Student: An arginine sits on a helix at the binding site of this target, a GerMN domain-containing protein from Planosporangium. How does the starting nanobody meet it?

Target: MPPDPSAREITPPAGPYQAVVSSAPTAAVPGAMSEKLYLVRGDKLVAVSRQMRVQPSVNDLVRELLAGPTASERDAGLTSALAGANVISGVHLASGAALVEIGSGLQGAGRNDEVLAFAQVVCTLANRPDVNGVAFTRDGHRIGIPRADGSLTQGPLAVADYASLIEDP

Starting nanobody: QVQLVESGGGLVQAGGSLRLSCTASGRTSSIRSLAWFRQAPGKEREFLATVYISDGVTYYMDSVKGRFTISRDKGKNTVYLQMDSLKPEDTAVYYCTAVDYVRGGYMYWGQGTQVTVSS

Structure prediction before any mutation:
């Protein structure tokens, strides 16, 4: 029987999210940080760069990811499998694990879109040096997450679990 | 809320076959997929195969692909694992799981059924 995890952070703080808005990935502005997000094109993950605060939190990255592609990214064919802001209701970092609470948003998604949605989150968060793994919960319980190979896990996920979906960096 | 009962385990010689079944009962209308896992002594529980309720699509671990077949009875909440060409390394406790849409992928687990493959 898998253990039932009991600890979680329910609501992230209201983000001090102050992105320097750019309609496309650009060369880094002097004194600003660029962070990778993973979006979708042709059933693959594609990294894009966004200008963000120096050292954005896991909450900042999730908010940016849920905002979806910019107009120019959409013109380049990029989409997101994450539907609306209610897909993720909270996230916090504890001892190198990003604990992501799922809201109501993935119900009814096609199987491929579900894999891509989790892959976007895992690859975006686990690309951070301070994140050793990403785990998902619903109402405080670990949930069954599909990997790229179709296997299911309740354990922490890493970029390696979705590497076959990543377009050649 | 969802109860899972496995059956069909037992002792079989290498090269033989077994068919496991698992029946889900209770509040089953929100089940997204049914799956089989196994756990050999001293090892972590490992995923074997899954079937999605909505479209019947299946996935298998490479180590069992071609030997194991997951299927379901469309008229019942019963899932099967046909295991052919069994090897001693297939010896394990086999668990049925059900993954719930309403609870964001929450997994219900059965109690397990023992499969022992003698050489």
């Amino acid at each position: 029987m898998p253990p039932d995890p009991s600890a979680r952070e329910i609501t992230p703080p209201a983000g001090p999210y102050q992105a320097v808005v750019s309609s496309a990935p650009t060369a880094a502005v002097p004194g600003a940080m660029s962070e990778k997000l993973y979006l979708v094109r042709g059933d693959k993950l594609v990294a894009v760069s966004r200008q963000m605060r120096v050292q954005p939190s896991v909450n900042d990255l999730v908010r940016e990811l849920l905002a979806g592609p910019t107009a120019s990214e959409r013109d380049a064919g990029l989409t997101s499998a994450l539907a609306g802001a209610n897909v993720i209701s909270g996230v916090h970092l504890a001892s190198g694990a990003a604990l992501v609470e799922i809201g109501s948003g993935l119900q009814g998604a096609g199987r491929n879109d579900e894999v891509l949605a989790f892959a976007q989150v895992v690859c975006t968060l686990a690309n951070r040096p301070d994140v050793n793994g990403v785990a998902f919960t619903r109402d405080g319980h670990r949930i069954g997450i599909p990997r790229a190979d179709g296997s299911l896990t309740q354990g922490p996920l890493a970029v390696a679990d979705y590497a076959s979906l990543i377009e050649d960096p | 809320q969802v109860q899972l009962v496995e059956s069909g385990g037992g002792l079989v010689q290498a090269g033989g076959s077994l068919r496991l079944s698992c029946t889900a009962s209770g509040r089953t209308s929100s089940i997204r997929s049914l799956a089989w896992f196994r756990q050999a002594p001293g090892k972590e529980r490992e995923f074997l195969a899954t079937v999605y309720i909505s479209d019947g699509v299946t996935y298998y671990m490479d180590s069992v692909k071609g030997r194991f077949t997951i299927s379901r009875d469309k008229g019942k909440n019963t899932v099967y694992l046909q295991m052919d060409s069994l090897k001693p390394e297939d010896t394990a406790v086999y668990y049925c799981t059900a993954v719930d849409y309403v609870r964001g992928g929450y997994m219900y687990w059965g109690q397990g059924t023992q499969v022992t493959v003698s050489s």

Tutor: Every structure and binding change here is computed, not measured. Numbering runs sequentially along each chain, with no antibody scheme. That arginine, target R111, meets the binder's CDR2 loop through Y52, D55, V57 and Y59.

Student: What about R to S at position 32 with A to L at position 35, in CDR1? R32 makes a salt bridge with target E114 and a hydrogen bond to the G144 backbone; A35 grazes target L152.

Tutor: The variant underperforms in silico and has no reliable pose. Losing the salt bridge may matter, but the edits cannot be separated.

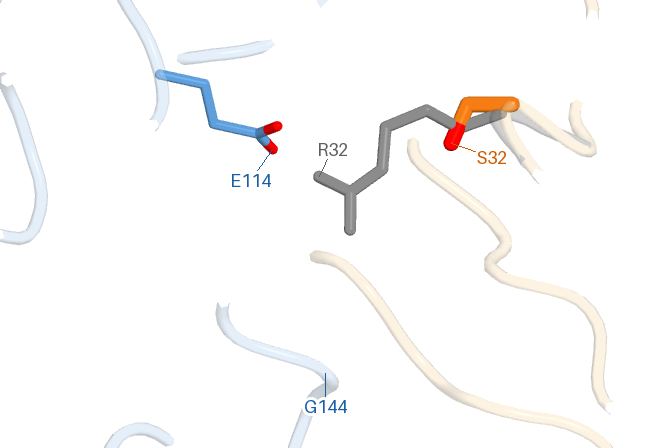
R to S at position 32, overlaid on the earlier pose near target E114 and G144, with the old side chain gray, the new orange and target residues blue. Dashes in these pictures mark polar contacts in a single prediction; only those that persist from model to model count as bonds in the text.

Student: And Y to N at position 52? Y52 rests against target R111.

Tutor: This is expected to be a weaker binder. Its placement is uncertain, but asparagine probably cannot replace a broad ring against arginine.

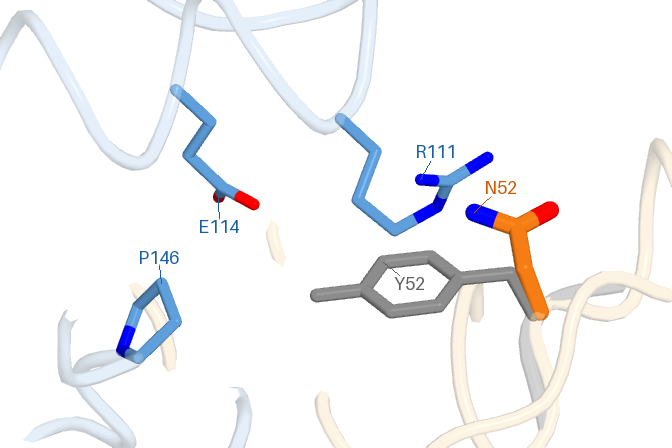
Y to N at position 52, overlaid on the earlier pose near target R111, E114 and P146.

Student: S to Y at position 33 with V to S at position 102? S33 has no lasting contact; in CDR3, the V102 backbone hydrogen-bonds to target Q107.

Tutor: The pair outperforms the start in silico and becomes the working design. Y33 lies against target P146 and L152, while S102 only brushes Q107, and several hydrogen bonds rearrange elsewhere. Covering that nonpolar patch plausibly helps, though either edit could contribute.

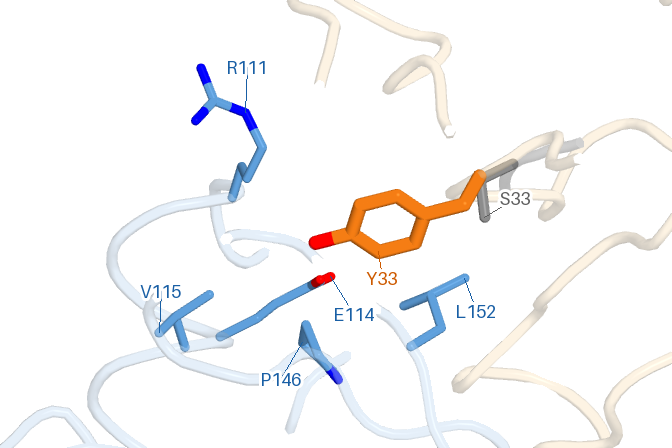
S to Y at position 33, near target E114, P146 and L152.

Student: V to Y at position 57? V57 leans on target R111.

Tutor: Expected to be a much stronger binder, this variant is carried forward. Y57 still leans on R111, and binder Y101 gains a hydrogen bond to target E114. A longer, polar-tipped side chain may suit the arginine's surroundings better.

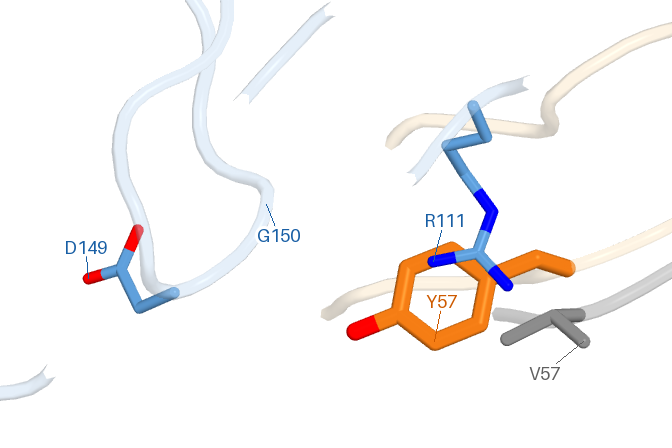
V to Y at position 57, near target R111, D149 and G150.

Student: T to F at position 50 with Y to Q at position 52? In CDR2, T50 skims target G150 and L152, and Y52 contacts R111.

Tutor: In silico it underperforms badly, with no dependable pose. Crowding at position 50, losing the ring at 52, or both could be responsible.

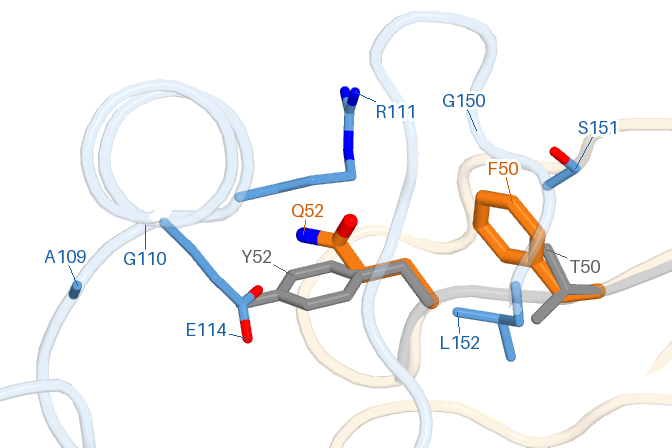
T to F at position 50 and Y to Q at position 52, overlaid on the earlier pose near target R111, G150 and L152.

Student: S to R at position 102 with G to S at position 105? Both old residues graze target R138, and S102 also brushes Q107.

Tutor: A much weaker binder is expected. R102 settles against target Q107 and its backbone hydrogen-bonds to R138, but binder V99 loses its packing with target G144. Either edit may distort CDR3.

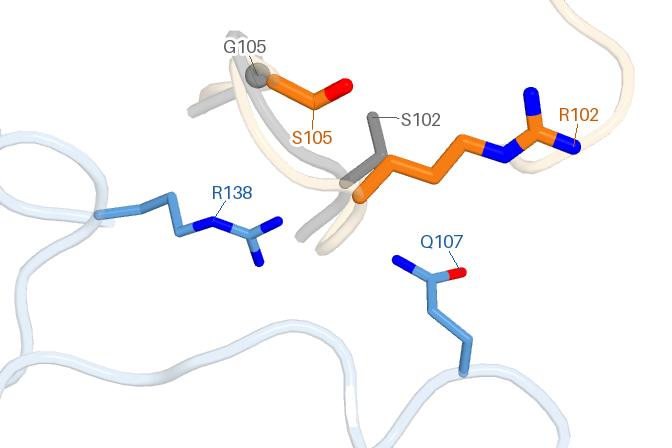
S to R at position 102 and G to S at position 105, near target Q107 and R138.

Student: Y to H at position 57, where the tyrosine lies against target R111?

Tutor: That underperforms the working design in silico. H57 keeps the contact and adds a hydrogen bond to R111, but binder Y101 loses its bond to target E114. The distant loss may outweigh the local gain.

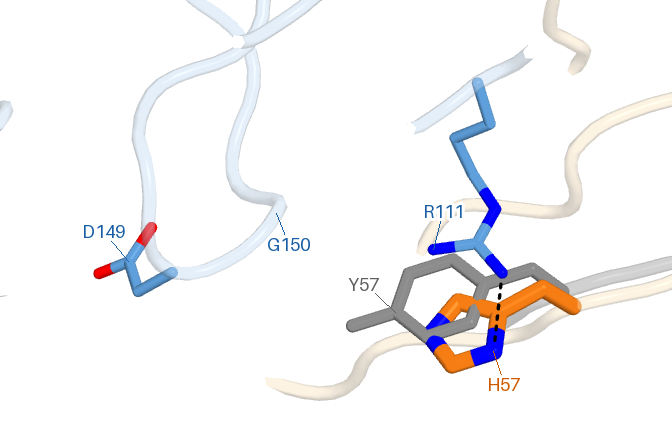
Y to H at position 57, near target R111, D149 and G150.

Student: Y to S at position 33 with S to Y at position 102? Y33 covers target P146 and L152 and now hydrogen-bonds to E114; S102 skims target Q107 and R138.

Tutor: This is expected to be a far weaker binder, and it cannot be placed reliably. Uncovering the nonpolar patch is a plausible cause, though bulk at position 102 could also hurt.

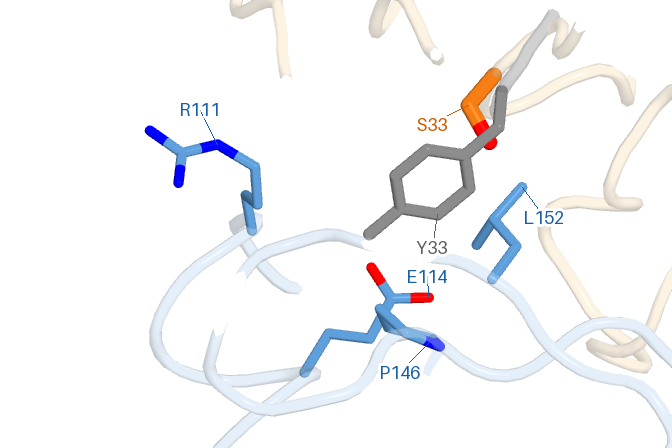
Y to S at position 33, overlaid on the earlier pose near target E114, P146 and L152.

Student: G to R at position 105 alone? The glycine makes only slight contact with target R138.

Tutor: It underperforms by a wide margin in silico. R105 gains a salt bridge with target E114, packing with F118 and I143, and a backbone hydrogen bond with G144. However, binder V99 loses its packing with target G144, and binder Y101 loses contacts with target I102 and R138. The arginine seems to gain its contacts at its neighbours' expense.

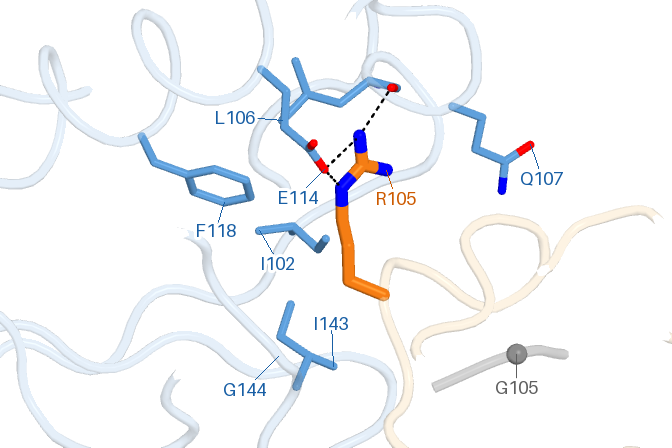
G to R at position 105, with the old binder overlaid on the new pose near target E114, F118, I143 and G144.

Student: Y to W at position 101? In CDR3, Y101 nestles among target I102, E114, F118 and I143, with hydrogen bonds to E114, R138 and G144.

Tutor: The variant is expected to be a weaker binder. W101 reaches target P146 but gives up I102, I143 and the bonds to E114 and R138. Tyrosine's size and hydroxyl probably fit this pocket better.

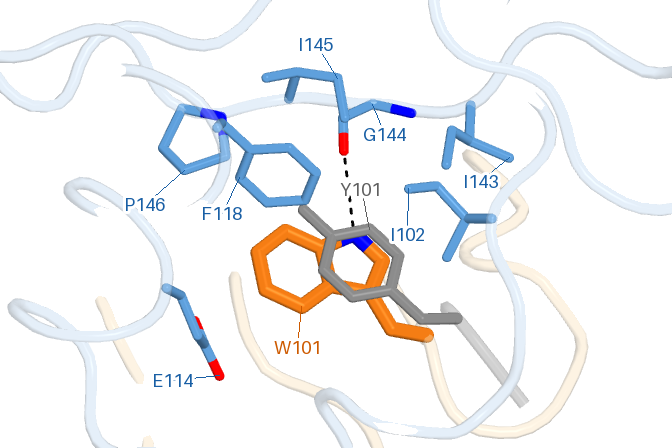
Y to W at position 101, near target I102, E114, F118, I143 and P146.

Student: G to P at position 104? The G104 backbone hydrogen-bonds to target D139.

Tutor: In silico, this underperforms heavily. P104 only grazes D139, and binder V99 loses its packing with target G144, although binder Y106 gains a hydrogen bond to target H141. Proline lacks an amide hydrogen and restricts the backbone, which may reshape the loop.

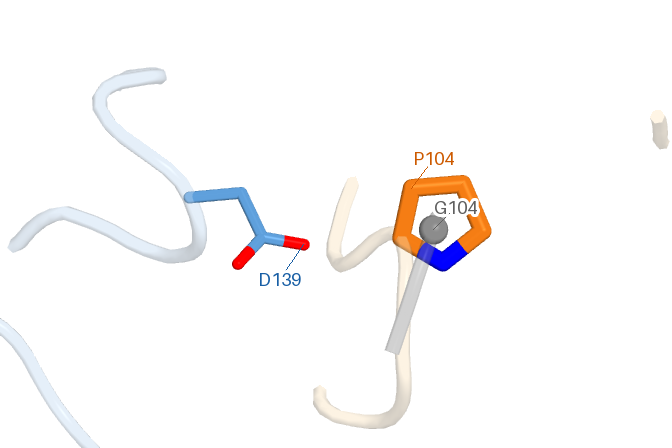
G to P at position 104, with the old binder overlaid on the new pose near target D139.

Student: Y to S at position 106? That CDR3 ring sits against target H141.

Tutor: This outperforms in silico, so S106 joins the working design. It merely brushes target I143, and the contacts do not explain the gain.

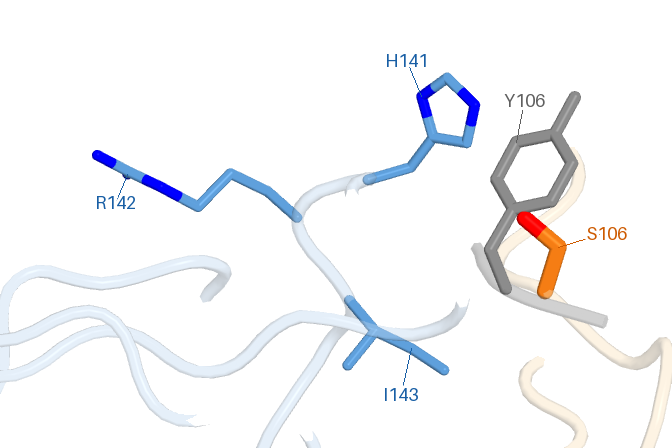
Y to S at position 106, near target H141, R142 and I143.

Student: Y to Q at position 57, replacing the ring against target R111?

Tutor: It performs about the same in silico, and Y57 stays. Q57 hardly reaches R111 and binder D55 loses its salt bridge there, while binder T50 gains packing with target L152, perhaps compensating. A ring at position 57 therefore seems dispensable in this setting.

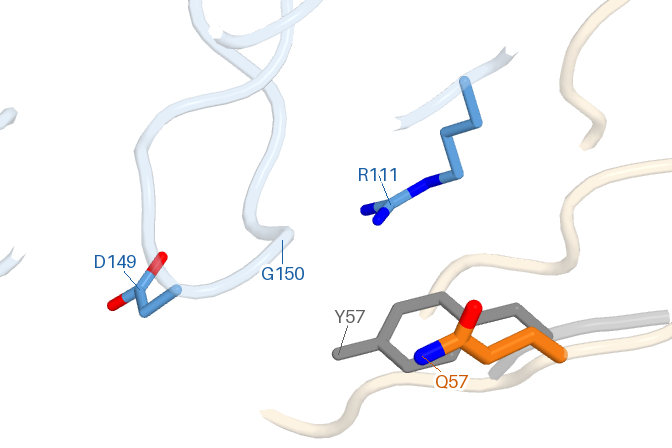
Y to Q at position 57, near target R111, D149 and G150.

Student: Y to S at position 33 with Y to V at position 57? Y33 contacts target E114, P146 and L152, and Y57 contacts R111.

Tutor: A far weaker binder is expected, with no trustworthy pose. Shrinking both side chains probably removes support from two parts of the site, though their shares are unknown.

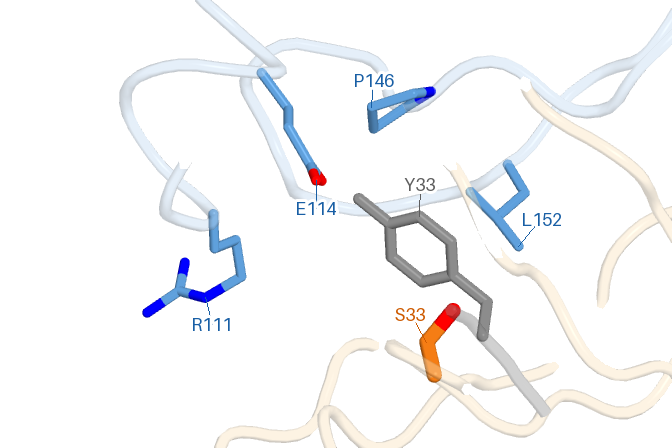
Y to S at position 33, near target R111, E114, P146 and L152.

Student: S to D at position 30 with G to F at position 104? In CDR1, S30 grazes target Q107; G104 now only skims target R138 and D139.

Tutor: The variant outperforms in silico, and both edits are kept. Neither new residue holds a steady target contact. Binder Y52 takes over from Y33 in contacting target E114, and binder R103 settles against target S104, so the benefit may be indirect. Neither edit can be credited alone.

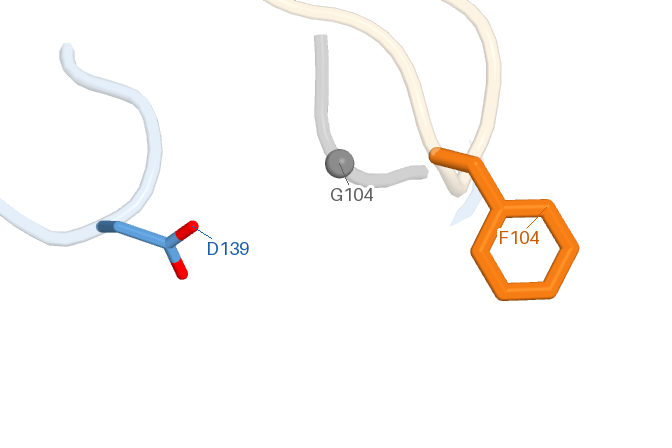
G to F at position 104, near target D139.

Student: Which design comes out best overall?

Tutor: That working design, expected to be a much stronger binder than the start. It carries D30, Y33, Y57, S102, F104 and S106: QVQLVESGGGLVQAGGSLRLSCTASGRTSDIRYLAWFRQAPGKEREFLATVYISDGYTYYMDSVKGRFTISRDKGKNTVYLQMDSLKPEDTAVYYCTAVDYSRFGSMYWGQGTQVTVSS

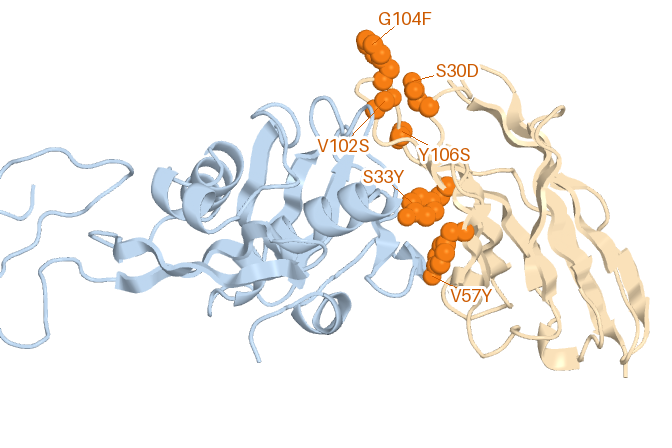
The final complex, with the target pale blue, the binder pale orange and side chains that differ from the start as orange spheres.

Student: So what does this target want from a binder?

Tutor: The predictions favor surrounding target R111 with a ring at binder position 52, an acid at 55 and tyrosine at 57, where glutamine does about as well. They favor binder R32 pairing with target E114, Y33 covering target P146 and L152, and Y101 fitting against target F118 and I143. Binder F47, Y59, V99 and M107 add packing, though no variant tests them.

They disfavor small side chains in place of Y33, though only paired edits test this, as well as amides at 52, valine or histidine at 57, tryptophan at 101, proline at 104 and replacing G105. New contacts, even salt bridges, look unhelpful when they displace the packing CDR3 already has.